The target is a Peptidase M15A C-terminal domain-containing protein, possibly just one domain of it. Its binding site spans several strands and the neighbouring loops and helices.

Target sequence: MTNLTAHFTLEELTASDTARRRGIDNTPSAAVTANLRRTAEMLERVRDVLGGRPVRITSGYRAAALNRAVGGVPSSAHLSGLAADFVCPKIGTPLDICRAIRASPIEFDQLIQEGTWVHIGLAPIGAKPRRQVLTASFGSTSTTYSEGI

Starting nanobody: QVQLVESGGGLVQAGGSLRLSCAASGNTSDMKVYGWYRQTPGSQRELVATIFEDPGGSAGNTNYVDSVKGRFTISGDNAKNTVYLQMSSLKPEDTAVYYCNLLGFNKKYRDPERYWGQGTQVTVSS

Predicted complex (target, then binder):
Amino acid sequence: MTNLTAHFTLEELTASDTARRRGIDNTPSAAVTANLRRTAEMLERVRDVLGGRPVRITSGYRAAALNRAVGGVPSSAHLSGLAADFVCPKIGTPLDICRAIRASPIEFDQLIQEGTWVHIGLAPIGAKPRRQVLTASFGSTSTTYSEGI
Amino acid sequence: QVQLVESGGGLVQAGGSLRLSCAASGNTSDMKVYGWYRQTPGSQRELVATIFEDPGGSAGNTNYVDSVKGRFTISGDNAKNTVYLQMSSLKPEDTAVYYCNLLGFNKKYRDPERYWGQGTQVTVSS
Repeated sequence: MTNLTAHFTLEELTASDTARRRGIDNTPSAAVTANLRRTAEMLERVRDVLGGRPVRITSGYRAAALNRAVGGVPSSAHLSGLAADFVCPKIGTPLDICRAIRASPIEFDQLIQEGTWVHIGLAPIGAKPRRQVLTASFGSTSTTYSEGI
Repeated sequence: QVQLVESGGGLVQAGGSLRLSCAASGNTSDMKVYGWYRQTPGSQRELVATIFEDPGGSAGNTNYVDSVKGRFTISGDNAKNTVYLQMSSLKPEDTAVYYCNLLGFNKKYRDPERYWGQGTQVTVSS
């Protein structure tokens, strides 16, 4: 067990049920681990914005094979350890959580209301954060994304 | 894999009640978020309610969108792997197909995919 920050571990930001079941190696590199520490530091600020309520990670780093297996896009920030998916049930719905984060000074690159979870991403060091905010919409056969929440 | 089956939909008069059920089968995680969504023709699926279940906790945390607060109650029965939506004081605008949704995870395992049921029709006549 490796604590990246007070409330977030390397293990919870790299754990994957899909990786385990399919025998995919989801071990992060040193560079990805450094990115995950930055992500964990942002998640600490998220936790503070959410009143110190438990932030439950549902996905963090995804190796390329894992990202393909779960249908992630090739440009996903999860591939470099710069994104996390989470829930915070004590606070409310993903919409409630996204509103709180958007209203805060947190310097996210991307914030997505994913229906039953929230996706938050960082820009790489040296890149300007976009503060992009998206909402997932669910049709019969496809998921689409629109700007705003 | 995980499968979700909704039931309990039907035709009801305004002011009436219905109870929807969502039975989950397959290997589910020990931490779960169930959601009920609804969809009218030409629209996207809209979140209605969620319940978070944690194996070490008491009754799950529930959350509702404003349009159903005080009228709808989501609840779970872990022994049956079943989640319910009790709908009361139904209005014609509650007419929709209702879908169950599951996100499962735990400390050592994450499942990044959503699981959906087939939907159950609720029709509220005036």

All structures and binding effects here were computed, not measured. Numbering runs sequentially along each chain, and residues belong to the binder unless marked as the target's.

Initially, framework residues gathered around target Phe138, CDR2 met target Arg56 and Pro89, and CDR3 covered target Thr58 and Trp117. Each trial was compared with the best design so far, called the reference.

Trial 1 swapped aspartate 111 to glycine and arginine 114 to phenylalanine. Asp111 had grazed the target, while Arg114 had formed a salt bridge and hydrogen bond with target Glu114 and leaned on target Trp117 and Phe138. In silico, the pair sharply lowered affinity. No reliable pose emerged, so contacts could not explain why.

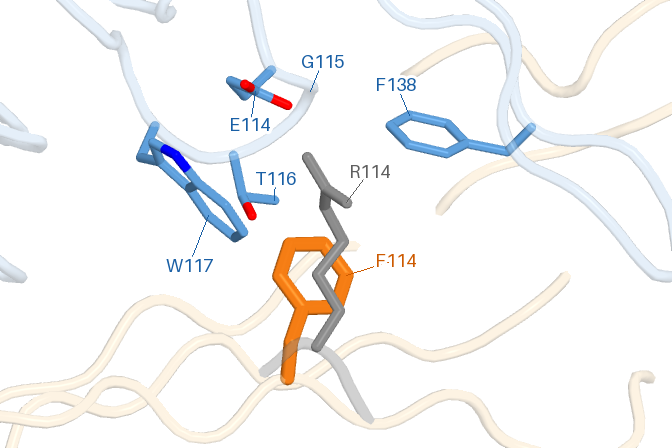
Arginine 114 to phenylalanine near target Glu114 and Trp117, with the old side chain gray, the new one orange and target residues blue. Throughout, dashed lines are the polar contacts of just the one model drawn; the discussion ignores those that don't recur across predictions.

Trial 2 swapped proline 112 to serine and arginine 114 to glutamine. Unlike Arg114, Pro112 had no steady partner. Predicted binding was neither helped nor hurt, so the reference stayed. Ser112 made a backbone hydrogen bond with target Thr58, while Gln114 kept only target Trp117. The gain may have offset the losses, which included two framework hydrogen bonds.

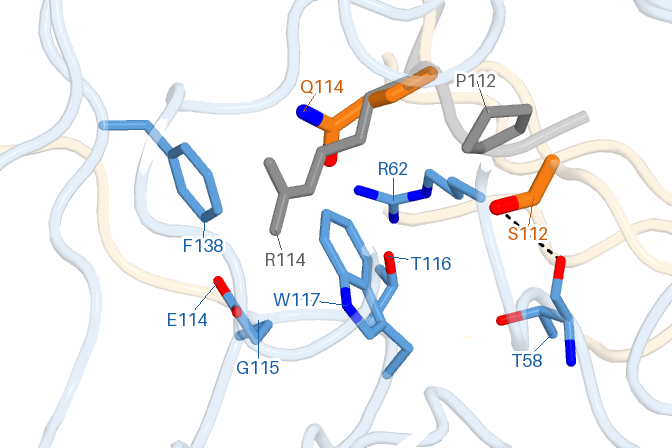
Proline 112 to serine and arginine 114 to glutamine, with target Thr58, Glu114 and Trp117.

Trial 3 swapped glycine 57 to aspartate and proline 112 to lysine, both at positions without steady contacts. Following these swaps, the binder was expected to hold more tightly and became the reference. Asp57 formed a salt bridge with target Arg56, while Lys112 found no partner. Charge pairing plausibly helped, though neither swap was tested alone.

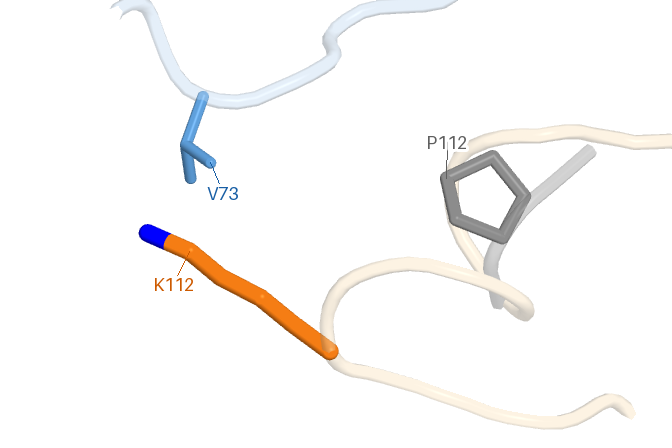
Proline 112 to lysine, with target Val73.

Trial 4 swapped asparagine 106 to glycine and arginine 110 to asparagine. Only Arg110 had touched the target, at Thr58. Modelled affinity rose, and both swaps were kept. Neither new residue made a lasting contact, leaving the gain unexplained.

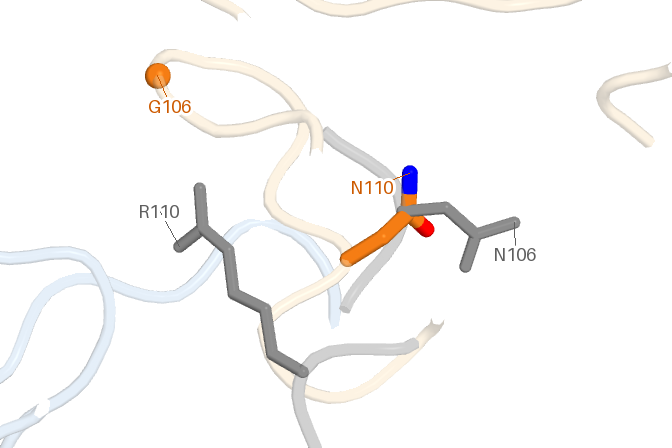
Asparagine 106 to glycine and arginine 110 to asparagine, with no target residue near enough to draw.

Trial 5 swapped phenylalanine 52 to tryptophan and tyrosine 109 to phenylalanine. Phe52 had rested against target Arg56, Val87 and Pro89, and Tyr109 against target Ser16. The pair badly hurt predicted binding. Trp52 kept the same neighbours, while Phe109 lost its contact. The larger ring may have fitted poorly, but the contacts did not settle the cause.

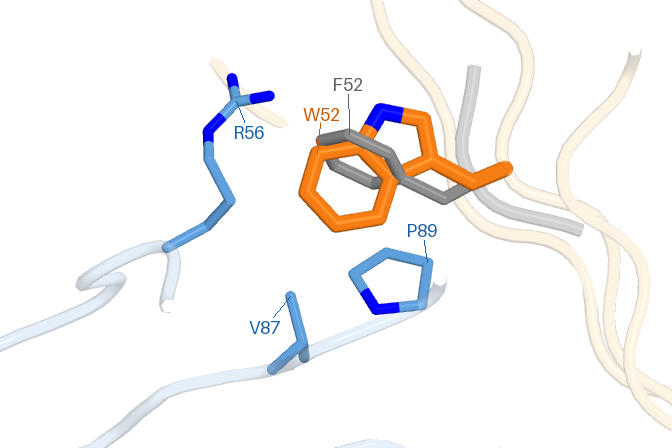
Phenylalanine 52 to tryptophan, with target Arg56, Val87 and Pro89.

Trial 6 swapped aspartate 54 to serine and aspartate 57 to glutamate. In the reference, these CDR2 acids paired with target Arg56 and Lys90, respectively. The variant was expected to bind less tightly. Ser54 lost contact and Glu57 only brushed those basic residues, so the missing salt bridges were the likely cost.

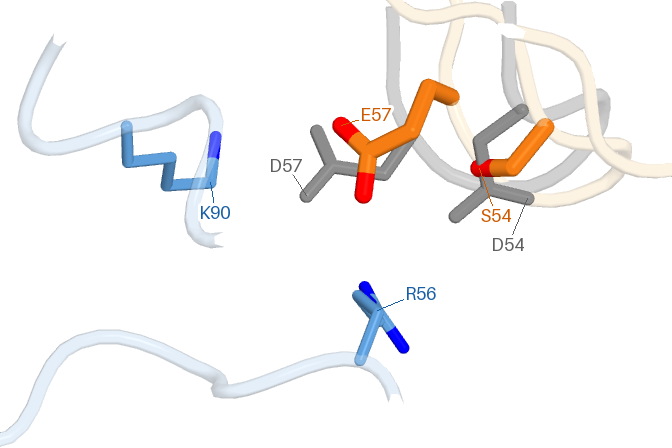
Aspartate 54 to serine and aspartate 57 to glutamate, with target Arg56 and Lys90.

Trial 7 swapped leucine 103 to isoleucine and arginine 114 to tyrosine. Both old residues had touched target Trp117, with Arg114 also holding target Glu114 and Phe138. In silico, affinity fell. Ile103 added target Thr116, while Tyr114 kept only target Trp117. Since trial 2 had tolerated losing the salt bridge, side-chain shape may have mattered more.

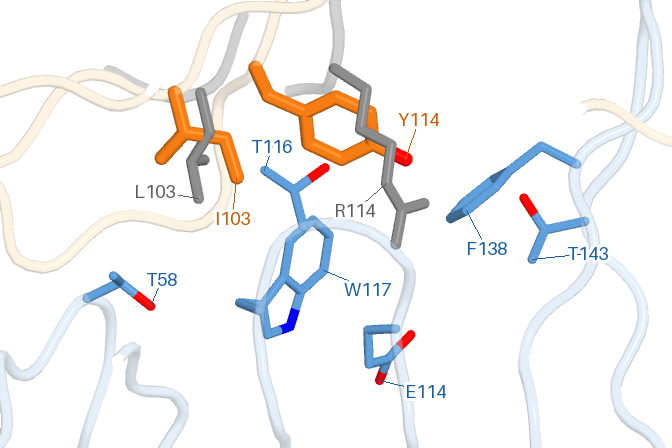
Leucine 103 to isoleucine and arginine 114 to tyrosine, with target Glu114, Thr116 and Trp117.

Trial 8 swapped aspartate 54 to threonine and tyrosine 109 to histidine, replacing the partners of target Arg56 and Ser16. This hurt computed binding. His109 hydrogen-bonded to target Asp17, but Thr54 made no steady contact and Asp57 lost target Lys90. The new hydrogen bonds apparently could not replace two salt bridges.

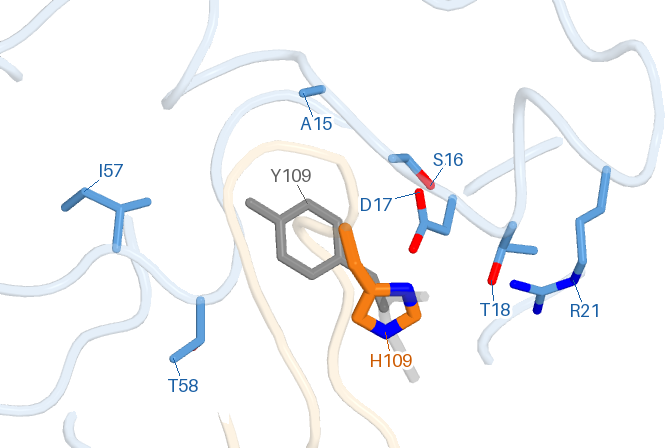
Tyrosine 109 to histidine, with target Ser16 and Asp17.

Trial 9 swapped phenylalanine 52 to aspartate and aspartate 111 to serine. Phe52 had covered target Arg56, Val87 and Pro89, while Asp111 had skimmed target Thr58. Following the swaps, predicted binding was far weaker. The pose was uncertain, although a charge would be expected to suit that largely nonpolar patch poorly.

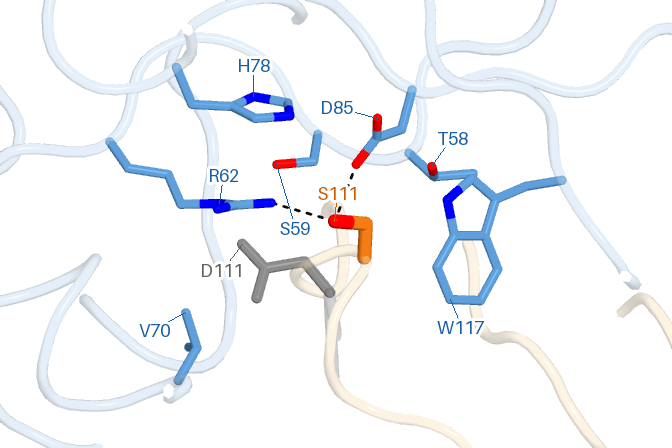
Aspartate 111 to serine, with target Thr58, Ser59 and Arg62.

Trial 10 swapped valine 33 to isoleucine, glycine 56 to aspartate and arginine 114 to glutamine. Val33, in CDR1, had just reached target Val87 and Thr116, Gly56 had no partner, and Arg114 still bridged to target Glu114. Modelled affinity rose, making this the reference. Ile33 settled against target Val87, Asp56 stayed free, and Gln114 kept target Trp117 without the bridge. Isoleucine's extra carbon may have improved packing, though its effect was not isolated.

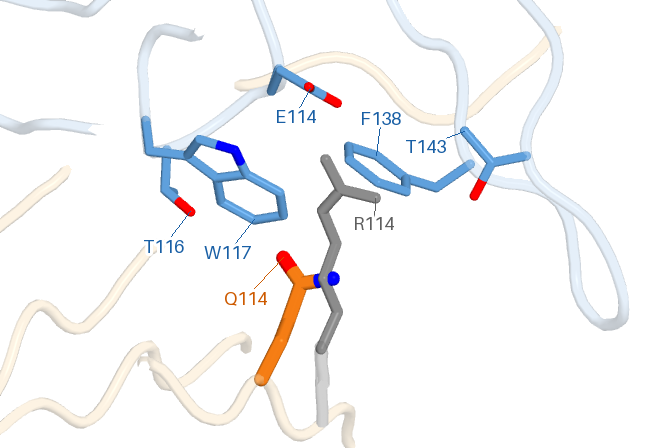
Arginine 114 to glutamine, with target Glu114, Trp117 and Phe138.

Trial 11 swapped phenylalanine 52 to tryptophan, aspartate 54 to threonine and asparagine 101 to arginine. Phe52 had touched target Arg56 and Pro89, Asp54 had paired with that arginine, and Asn101 had grazed target Thr116. The trio severely hurt predicted binding. There was no trustworthy pose to interpret, but two of these swaps had appeared in earlier setbacks.

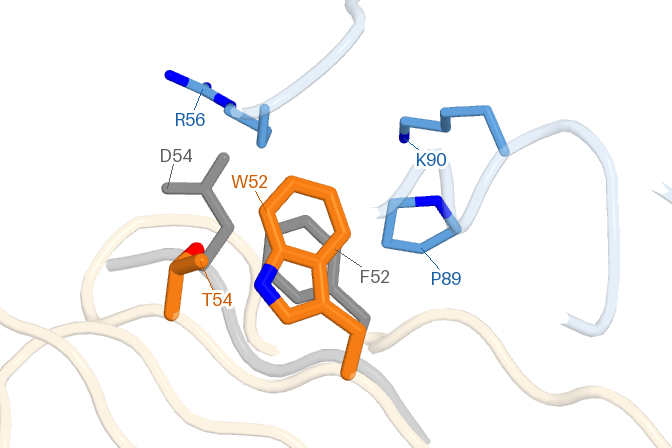
Phenylalanine 52 to tryptophan and aspartate 54 to threonine, with target Arg56, Pro89 and Lys90.

Trial 12 swapped phenylalanine 52 to isoleucine and lysine 112 to arginine. Phe52 still met target Arg56 and Pro89. Lys112 by now had a backbone hydrogen bond to target Thr58 and a salt bridge to target Asp85. The variant was expected to bind much less tightly. Ile52 kept only target Pro89, and Arg112 retained the bridge but lost the backbone bond. Preserving hydrophobicity and charge was apparently insufficient without the original shapes.

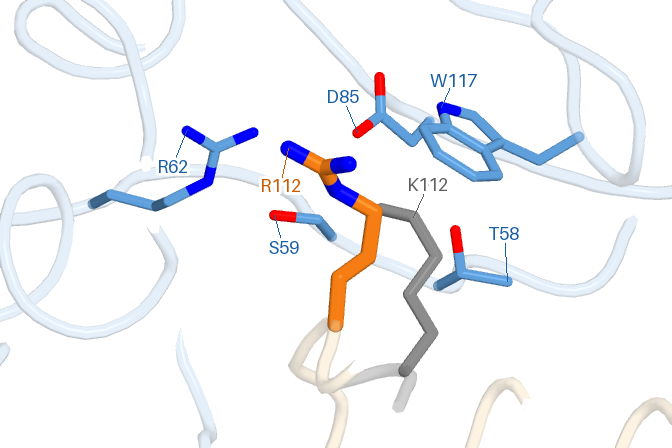
Lysine 112 to arginine, with target Thr58, Arg62 and Asp85.

Trial 13 swapped tyrosine 109 to phenylalanine and aspartate 111 to proline. Tyr109 had touched target Ala15, and Asp111 had hydrogen-bonded to target Ser16 and Thr18. In silico, affinity rose, and both swaps were carried forward. Phe109 only skimmed target Thr58, while Pro111 nestled against target Arg62, Leu66 and Val70. Proline may have supplied nonpolar contact while stiffening CDR3.

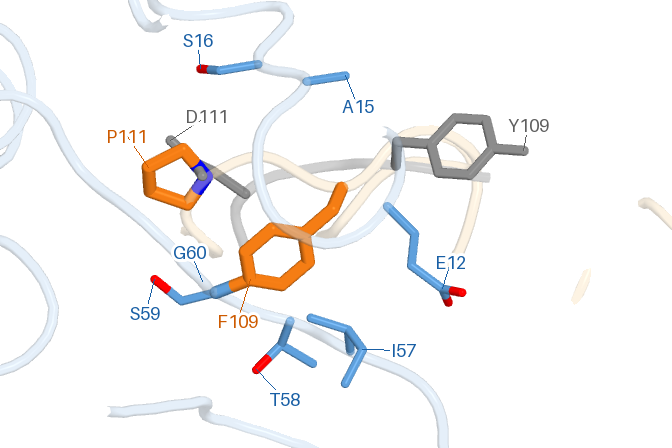
Tyrosine 109 to phenylalanine and aspartate 111 to proline, with target Ala15, Ser16 and Thr58.

Trial 14 swapped asparagine 110 to lysine and lysine 112 to histidine. Asn110 had rested on target Ser16, and Lys112 had engaged target Thr58, Asp85 and Trp117. The pair greatly hurt computed binding. Lys110 made only glancing contacts. His112 kept the backbone bond but replaced the salt bridge with a hydrogen bond, probably a poorer match for an acidic partner.

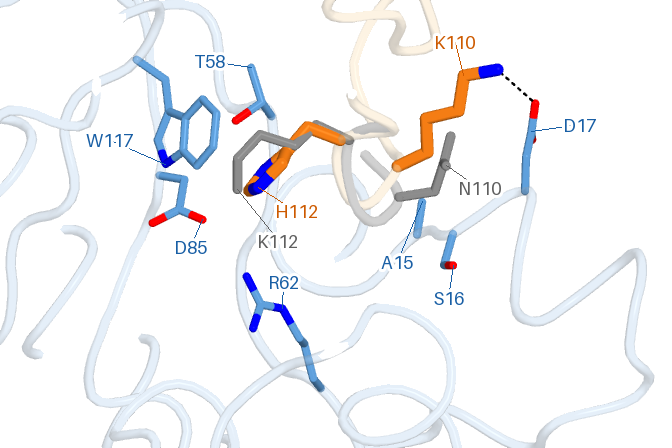
Asparagine 110 to lysine and lysine 112 to histidine, with target Ser16, Thr58 and Asp85.

Trial 15 swapped lysine 112 to asparagine and glutamine 114 to valine. Both old residues had touched target Trp117, with Lys112 also holding target Thr58 and Asp85. Afterwards, the binder was predicted to hold far less tightly. Val114 kept its contact, but Asn112 made only a hydrogen bond to target Asp85, and Pro111 lost target Arg62 and Leu66. Lysine had probably helped anchor the loop.

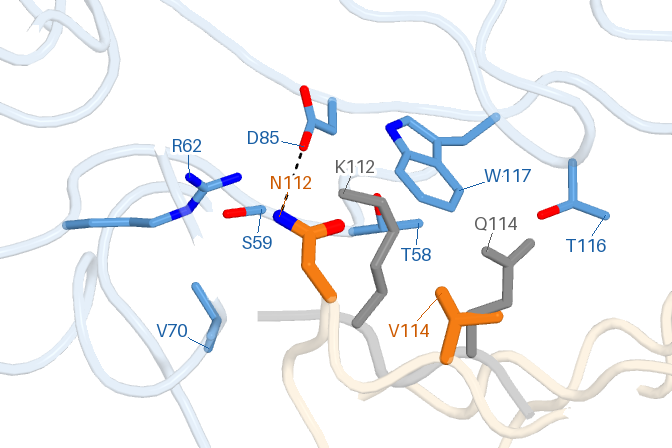
Lysine 112 to asparagine and glutamine 114 to valine, with target Thr58, Asp85 and Trp117.

The best design came from trial 13, with a confidently modelled interface and far better predicted binding than the start. It carried Ile33, Asp56, Asp57, Gly106, Phe109, Asn110, Pro111, Lys112 and Gln114.

Final sequence: QVQLVESGGGLVQAGGSLRLSCAASGNTSDMKIYGWYRQTPGSQRELVATIFEDPDDSAGNTNYVDSVKGRFTISGDNAKNTVYLQMSSLKPEDTAVYYCNLLGFGKKFNPKEQYWGQGTQVTVSS

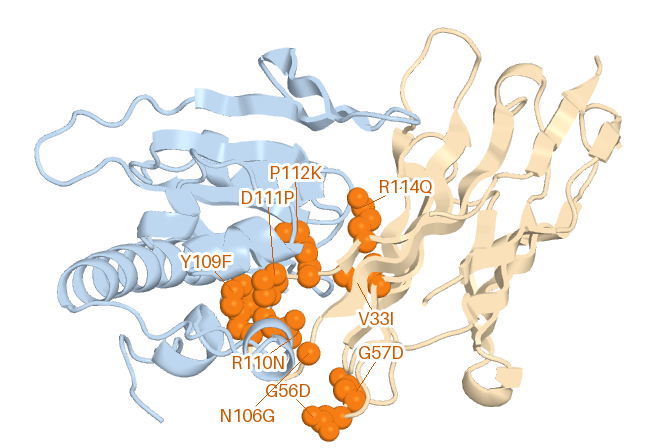
The final complex, with the target pale blue, the binder pale orange and changed side chains as orange spheres.

The favored designs kept Tyr37, Gln44, Arg45 and Trp116 around target Phe138, although those positions were never varied. The predictions also favored phenylalanine at 52 against target Pro89, aspartate at 54 beside target Arg56, and nonpolar side chains at 33, 103 and 105 over target Val87 and Trp117. Further along CDR3, they favored proline at 111 against target Leu66 and Val70, and lysine at 112 reaching target Asp85, while glutamine sufficed at 114.

Because swaps always came in groups, individual preferences remain inferences. With that caution, the predictions argued against replacing Phe52, removing the acid at 54, putting an aromatic ring at 114, or exchanging an engaged Lys112, even for arginine.